The binder covers an exposed strand edge on a Bacillales nucleotidase, the helix beside it, and a pocket lined with aromatic and acidic residues. It is a 64-residue minibinder. Every structure here is predicted, and every change in binding comes from a model's assessment of those interfaces, with nothing measured.

Target sequence: MHIGVDLDNTILDATSAHLHYYNKASGLSLTPDDVNDFYLYRLYGWAEAERDAIYNKYGHDIHWNSSPLPMAVEILQQLFKQHQISIITARPLLFRDVTIEWLKLHKINYHNITLTENKLQECMISKVDVLIDDGPHYAEEFALVNKPVILYDQPYNLSVTNDFVYRASNWIEVKKQIEYLESKLNLINKK

Starting binder: MEIVRKGGPRMTAAEKAAAAQFGYYTLTITGASIDPNEPPIVRLRRNDPDTEEAEERRRRARRF

Folding the sequences together gives this model.
């Protein structure tokens, strides 16, 4: 299969990395238990211009110091042997170099990486069979066009439910969903 | 508009200037983790027309 996979809060713990720097910038003491919004800057009360200034200032260090989620690296290395892996991220182009170096540092293998603000369009052009992502709006957008999403459980996406949304709470469950979807796709293609 | 090249995954000065001048882009890097002896292919293209829907999609993508 062709698998699209997100970075932030899917492969890696972006929440903890952002909280560390955003707390320093704001003087707040937010923890992961406080995070209930996909749009992290809203919890700090920032307008978009203030968010952009802070994120552009600290984003290199935030992204460099982000840690992989448990088993993400190991399972991606296994999936790479049997599938086409496209990393698809909405990170700004400003951070493309640190993103590439971070992937190399953690020995994550992939066939291509796309930085884009329109994941559905890129998945349709590239013929991605399934997207792994934490974004509730991506899961809903893909479901409207009958495209499967493996939705990586996060506090802000727990209410999303649809026949095209396949939930996973960890990378072991991600792998099981990939195996299920591959078996289903192979049965369709046999006929 | 599209820029396509073989070479390292880091953006060139020309690519950075194009991205800054034309706003919203999609960057695809193919082959960077496959064969260290083969240069990757870098594609930079303008992603969407300037519409209210495209701008709202861009705002929704800016999560941090």
């Amino acid at each position: 299969m062709h698998i699209g996979v997100d970075l932030d809060n899917t492969i890696l713990d972006a929440t903890s990395a952002h909280l560390h720097y955003y707390n320093k910038a704001s003087g707040l003491s937010l923890t992961p238990d406080d995070v209930n919004d996909f749009y992290l800057y809203r919890l700090y009360g920032w307008a978009e211009a203030e968010r952009d200034a802070i994120y552009n200032k600290y984003g290199h260090d935030i992204h460099w110091n982000s840690s992989p989620l448990p088993m993400a690296v190991e399972i991606l290395q296994q999936l790479f042997k049997q599938h086409q892996i496209s990393i698809i991220t909405a990170r700004p182009l400003l951070f493309r170099d640190v993103t590439i170096e971070w992937l190399k540092l953690h020995k994550i293998n992939y066939h291509n990486i796309t930085l884009t603000e329109n994941k559905l369009q890129e998945c349709m052009i590239s013929k991605v069979d399934v997207l792994i992502d934490d974004g509730p709006h991506y899961a809903e957008e893909f479901a409207l066009v009958n495209k499967p999403v493996i939705l990586y459980d996060q506090p802000y996406n727990l209410s999303v439910t649809n026949d095209f949304v396949y939930r996973a709470s960890n990378w072991i469950e991600v792998k099981k969903q990939i195996e299920y979807l591959e078996s289903k796709l192979n049965l369709i293609n046999k006929k | 508009m599209e820029i396509v090249r073989k070479g390292g995954p880091r953006m060139t000065a020309a690519e950075k200037a194009a991205a800054a001048q034309f706003g919203y882009y999609t960057l695809t890097i193919t082959g960077a983790s496959i064969d260290p002896n083969e240069p990757p292919i870098v594609r930079l293209r303008r992603n969407d027309p300037d519409t209210e829907e495209a701008e709202e999609r861009r705002r929704r993508a800016r999560r941090f």

Binder residues 26 to 31 run along target residues 111 to 116, pairing backbone to backbone. The binder's second helix passes target Glu117, and its tail, Arg63 and Phe64, enters the pocket. All mutations are in the binder.

## Variant 1: p.Thr28Trp and p.Arg60Ala

Predicted binding is much weaker with p.Thr28Trp and p.Arg60Ala than in the starting design. Thr28, in the pairing strand, hydrogen-bonds to target Thr114, whereas tryptophan only grazes that area. In the second helix, Ala60 still meets target His137 but loses the backbone hydrogen bond to target Tyr39. Either loss could matter.

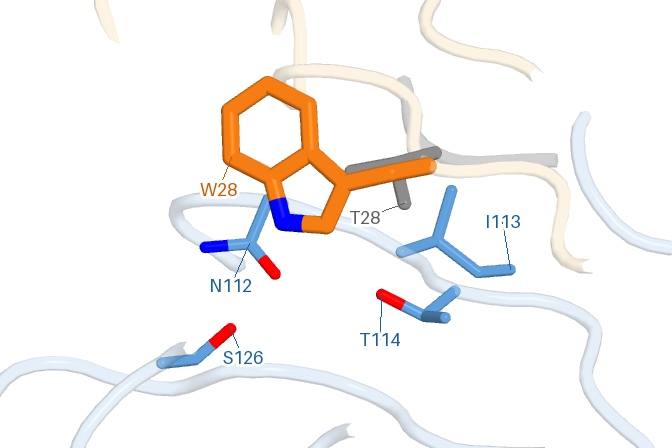
p.Thr28Trp near target Asn112, Ile113 and Thr114, with the old side chain gray, the new one orange and target residues blue. Each close-up shows one of several predicted models, with close polar atoms joined by dashes; a bond that most other predictions lack is treated as absent in the text.

## Variant 2: p.Leu27Phe and p.Thr30Ala

The calculation disfavors p.Leu27Phe with p.Thr30Ala. Phe27 keeps leucine's packing against target Leu93 and Arg96 and its backbone pairing with target Leu115. Ala30 gives up most of threonine's contact with target Asn112. That loss may be responsible, though a poorer fit of the aromatic ring cannot be excluded.

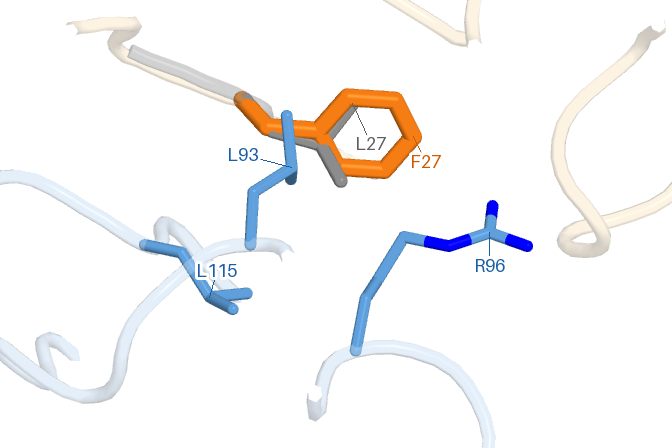
p.Leu27Phe beside target Leu93, Arg96 and Leu115.

## Variant 3: p.Ala61Pro

Computed binding goes down with p.Ala61Pro. Ala61 ends the second helix and rests against target Glu117, while proline lies against target Tyr39 instead. Proline restricts the backbone and has no amide hydrogen, so it may distort the approach to the pocket.

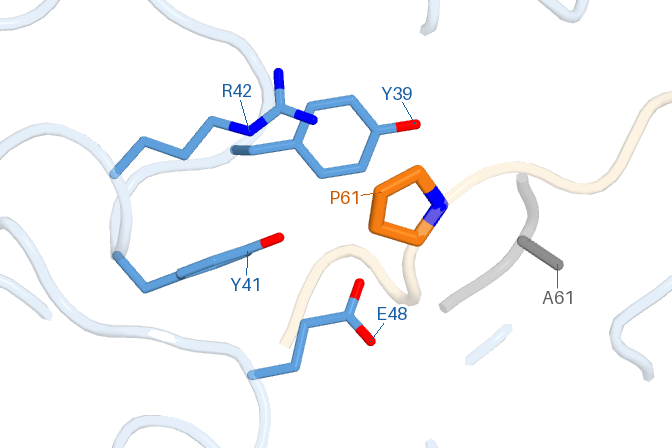
p.Ala61Pro near target Tyr39 and Tyr41, with the old binder laid onto the new pose.

## Variant 4: p.Arg63Glu

The mutation p.Arg63Glu is predicted to weaken binding. Arg63 forms a salt bridge with target Asp134 and hydrogen-bonds to target Tyr156 and the backbone of target Asp8. Glutamate turns to target Arg51 and Tyr22 instead, and neighboring Phe64 loses its contacts with target Tyr22 and Tyr55. The acidic part of the pocket appears to suit a positive charge.

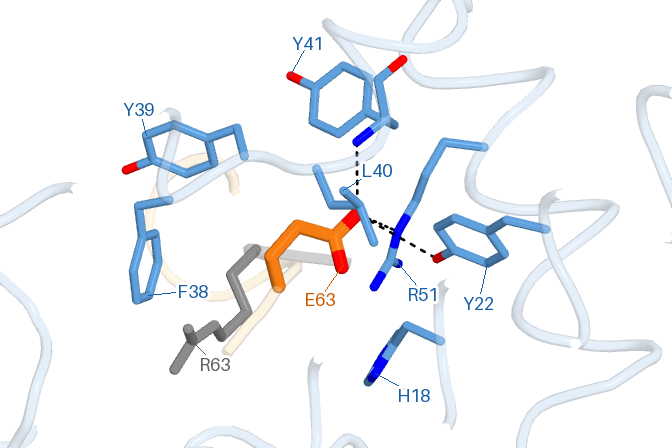
p.Arg63Glu among target Tyr22, Phe38, Leu40 and Arg51.

## Variant 5: p.Ile29Lys and p.Arg58Gln

With p.Ile29Lys and p.Arg58Gln, computed binding drops sharply. The model cannot place this variant reliably, so its contacts are unknown. Previously, Ile29 in the pairing strand packed against target Ile100 and Ile113, and Arg58 in the second helix against target Glu117. A charge forced between hydrophobic side chains is a plausible cause, but neither mutation is tested alone.

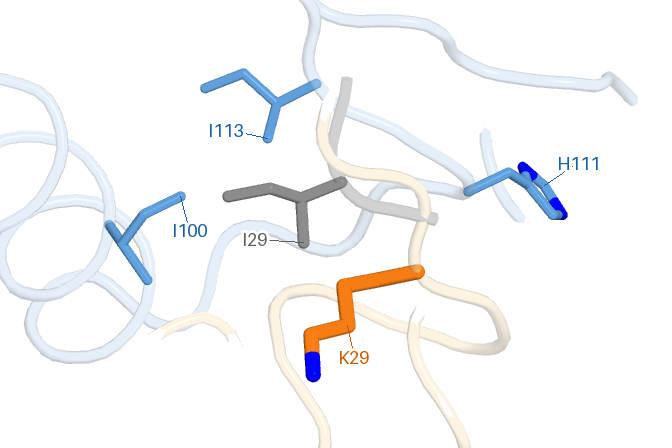
p.Ile29Lys near target Ile100, His111 and Ile113, with the variant laid onto the earlier design's pose.

## Variant 6: p.Arg10Lys and p.Phe64Leu

Predicted binding is essentially unchanged by p.Arg10Lys and p.Phe64Leu. In the first loop, Lys10 loses arginine's salt bridge to target Glu101. In the pocket, Leu64 keeps target Asp8, His18 and Leu40 but no longer reaches target Ala14 or Tyr55. A smaller hydrophobic group seems to fill the site adequately.

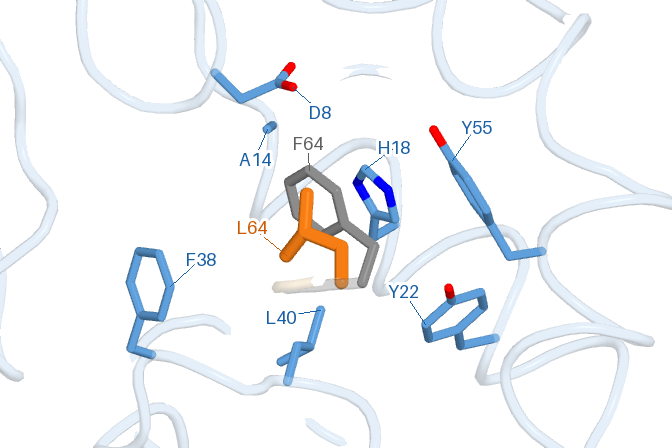
p.Phe64Leu among target Asp8, His18, Leu40 and Tyr55.

## Variant 7: p.Pro9Ser

The calculation is indifferent to p.Pro9Ser. Proline's packing against target Ile100 goes, while the backbones of Ser9 and Arg10 gain hydrogen bonds to target Arg96. This loop may simply have several equivalent ways to lie.

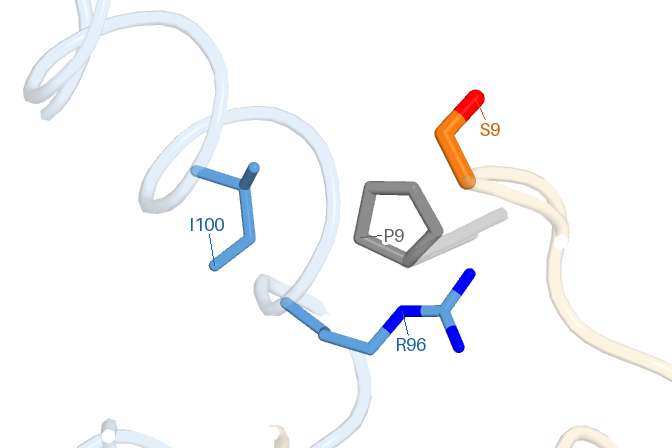
p.Pro9Ser near target Arg96 and Ile100.

## Variant 8: p.Thr26Lys and p.Ala32Lys

The pair p.Thr26Lys and p.Ala32Lys is strongly disfavored by the calculation. Lys26 trades threonine's hydrogen bond to target Thr116 for a salt bridge with target Glu122. Just past the strand, Ala32 only brushed target Tyr110; Lys32 lies against target Phe80, and binder Ile34 loses target His111. Long, charged side chains may disturb either end of the pairing, despite the new salt bridge.

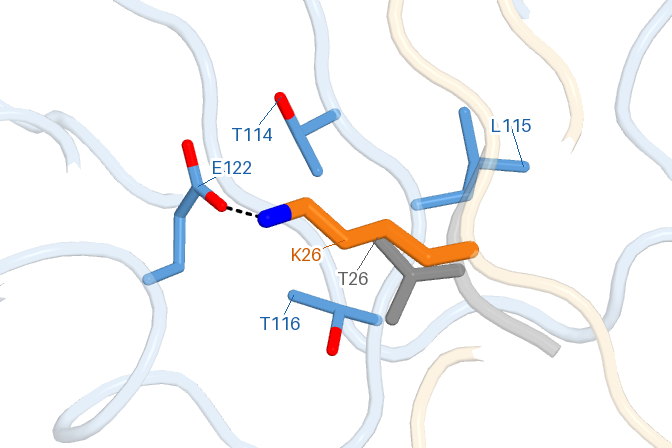
p.Thr26Lys beside target Thr114, Thr116 and Glu122.

## Variant 9: p.Lys16Ala

Computed binding holds steady with p.Lys16Ala. Lys16, in the first helix, only skims target Arg96, and alanine makes no lasting contact, so there is probably little to lose.

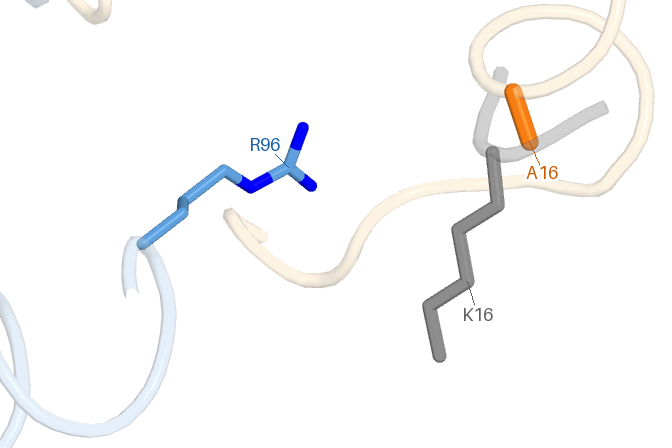
p.Lys16Ala near target Arg96.

## Variant 10: p.Arg57His

The mutation p.Arg57His leaves predicted binding about level. This second-helix position loses its salt bridge to target Glu141, but histidine still packs against target Asn118 and adds a hydrogen bond to it. The exchange may roughly balance.

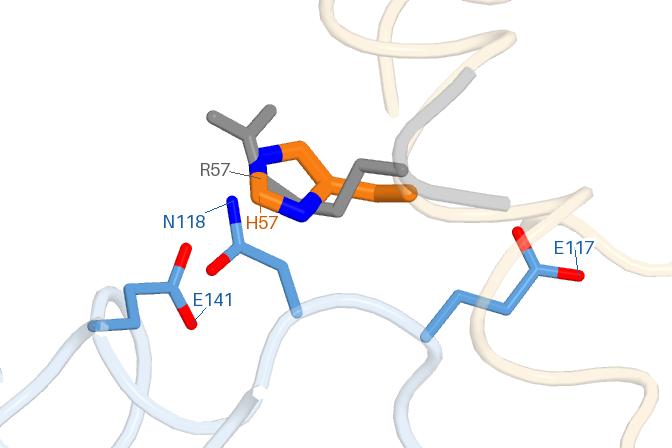
p.Arg57His with target Glu117, Asn118 and Glu141.

## Variant 11: p.Pro9Asp and p.Phe64Ile

Together, p.Pro9Asp and p.Phe64Ile make little difference to computed binding. Like serine, Asp9 exchanges packing on target Ile100 for a backbone hydrogen bond to target Arg96. Ile64 retains only target His18 and Tyr55 from phenylalanine's partners, again suggesting that the pocket accepts different hydrophobic shapes.

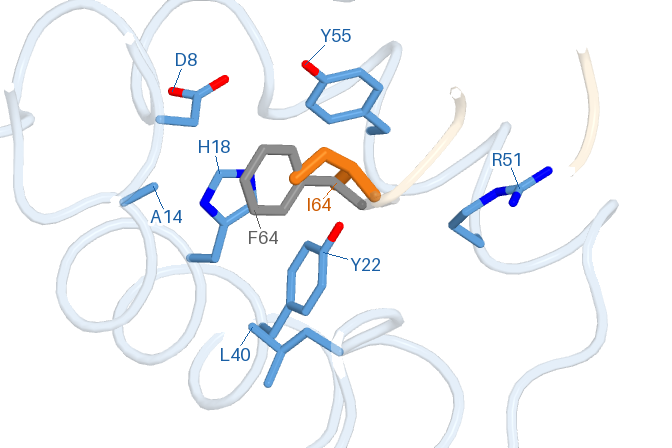
p.Phe64Ile among target His18, Tyr22, Leu40 and Tyr55.

## Variant 12: p.Thr26Trp and p.Ile29Ser

Predicted binding is far weaker with p.Thr26Trp and p.Ile29Ser. No dependable bound structure emerges. Tryptophan replaces the small hydroxyl-bearing partner of target Thr116, and serine removes the hydrophobic bulk facing target Ile100 and Ile113. Both positions have been changed in earlier variants that also fared badly, but always alongside another mutation.

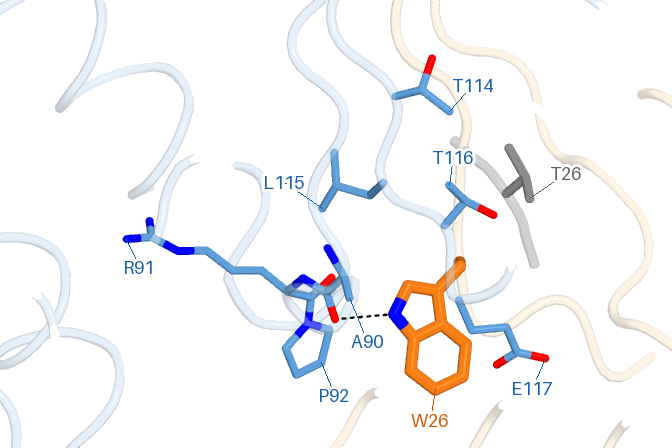
p.Thr26Trp near target Thr114, Leu115 and Thr116.

## Variant 13: p.Leu27Met

The calculation treats p.Leu27Met as neutral. Methionine preserves the packing against target Leu93 and Arg96 and the backbone bond to target Leu115. A flexible hydrophobic chain apparently stands in well for leucine.

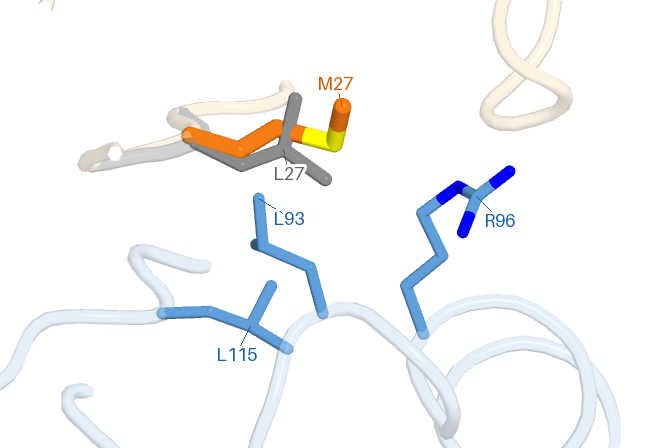
p.Leu27Met beside target Leu93, Arg96 and Leu115.

## Variant 14: p.Arg10Lys and p.Asn47Ser

Computed binding hardly moves with p.Arg10Lys and p.Asn47Ser. Lys10 again lacks the salt bridge to target Glu101, which increasingly looks dispensable. Loop residue Asn47 has only glancing contact with target Thr116, Gln121 and Glu122, and serine has none that persists.

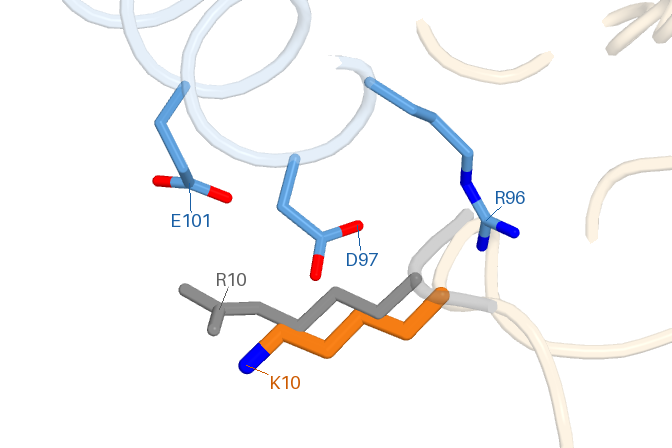
p.Arg10Lys near target Arg96, Asp97 and Glu101.

## Variant 15: p.Tyr24Arg

Predicted binding is stronger with p.Tyr24Arg. Tyr24, in the loop before the pairing strand, only brushes target Glu117, and arginine has no stable partner. Elsewhere, binder Arg62 gains contacts with target Arg51, Asp52 and Asn56, while Pro9 and Arg10 lose theirs. Attraction to the nearby acidic surface may help, but the contacts do not clearly explain the gain. This becomes the best design so far, and p.Tyr24Arg is carried forward.

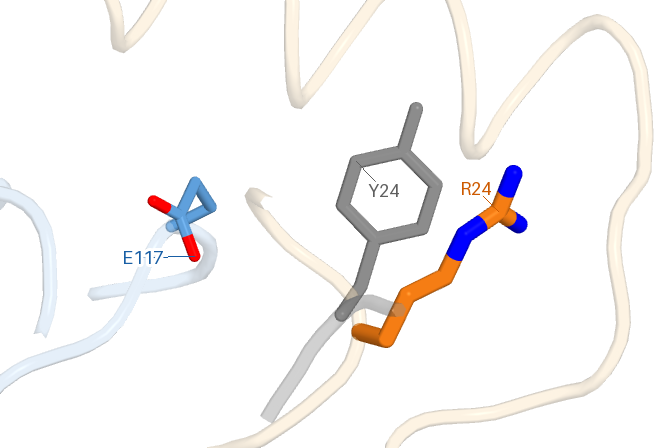
p.Tyr24Arg near target Glu117.

## Variant 16: p.Arg5Tyr and p.Phe22Pro

Adding p.Arg5Tyr and p.Phe22Pro is predicted to strengthen binding greatly over the best design so far. Arg5, in the first strand, sat close to the like-charged target Arg96, and loop residue Phe22 packed against target Pro92. Neither replacement holds a contact with the target. However, the backbones of binder Gly8 and Met11 now hydrogen-bond to target Arg96 and Asp97, respectively, and binder Arg62 leaves target Asp52 for a salt bridge with target Glu117.

Relieving repulsion may let the first loop settle, and proline may stiffen the loop before the pairing strand, but their contributions cannot be separated. Both mutations join p.Tyr24Arg in the best design so far.

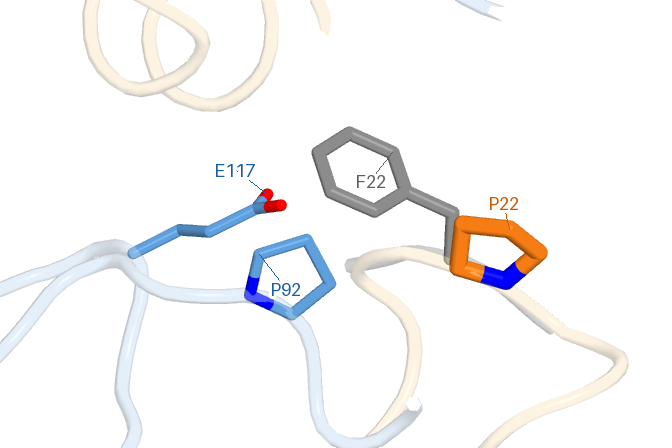
p.Phe22Pro near target Pro92 and Glu117.

## Variant 17: p.Ser33Arg

Against the best design so far, p.Ser33Arg leaves computed binding much the same. Ser33, in the loop after the pairing strand, hydrogen-bonds to the backbone of target Tyr110. Arginine instead bonds to target Asn109 and the backbone of target Ile108, and packs against target Lys107 and Tyr110. The new polar contacts seem to make up for the old one.

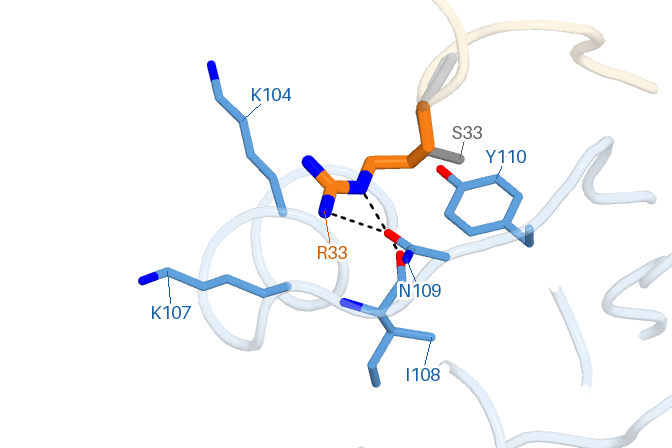
p.Ser33Arg with target Lys107, Ile108, Asn109 and Tyr110.

## Variant 18: p.Ala19Trp and p.Ser33Ile

Computed binding goes down steeply with p.Ala19Trp and p.Ser33Ile. In the first helix, Trp19 extends alanine's contact with target Leu93 to target Leu94. Ile33 packs against target Asn109 and Tyr110, but its side chain cannot hydrogen-bond. Binder Gly8 and Met11 lose their backbone bonds, and binder Ile29 loses target Ile100. Tryptophan may prop the binder away from the target, or the missing polar contact at 33 may be costly.

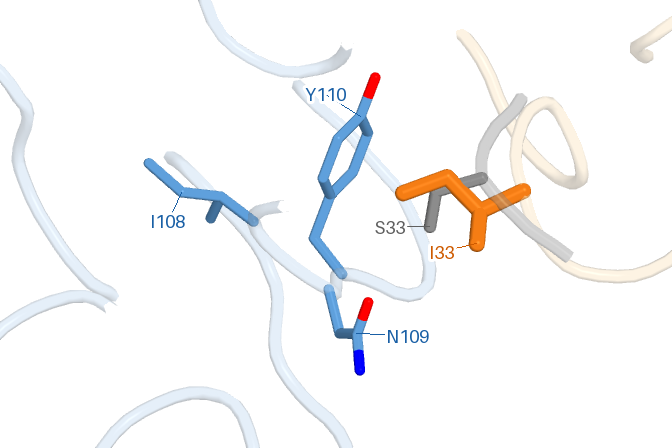
p.Ser33Ile beside target Ile108, Asn109 and Tyr110.

## What this target wants from a binder

The best design overall is variant 16, carrying p.Arg5Tyr, p.Phe22Pro and p.Tyr24Arg. Its interface is confidently modelled, and its predicted binding is much stronger than that of the starting design.

Final binder: MEIVYKGGPRMTAAEKAAAAQPGRYTLTITGASIDPNEPPIVRLRRNDPDTEEAEERRRRARRF

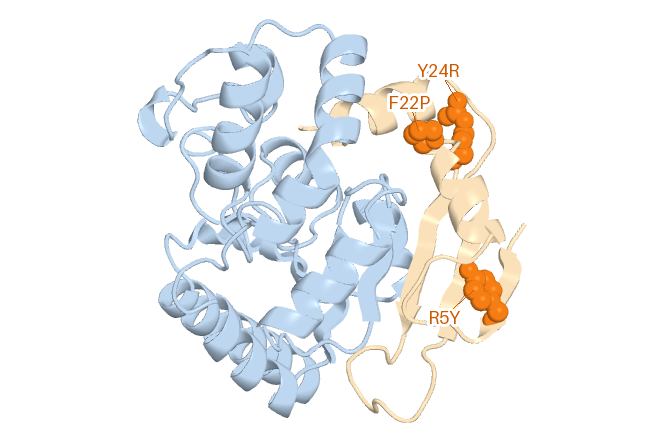
The whole final complex, with the target pale blue, the binder pale orange and the side chains that differ from the start as orange spheres.

The predictions favor an intact binder strand paired with target His111, Ile113 and Leu115. That means leucine or methionine at binder position 27, isoleucine at 29 facing target Ile100 and Ile113, and threonines at 26, 28 and 30. Variants with large or charged replacements here fare poorly, although all carry a second mutation.

In the pocket, they favor arginine at binder position 63 facing target Asp134, and accept phenylalanine, leucine or isoleucine at 64. Glutamate at 63 and proline at 61 are each disfavored on their own. More tentatively, they favor a small residue at 19 and a hydrogen-bonding one at 33. Binder positions 9, 10, 16, 47 and 57 tolerate the changes tried.

The predicted gains come from the margins, through Arg24 and the combination of Tyr5 and Pro22, none of which holds a steady target contact. The calculation thus appears to favor keeping the strand and tail intact while tuning the residues around them, probably including avoiding a positive charge beside target Arg96.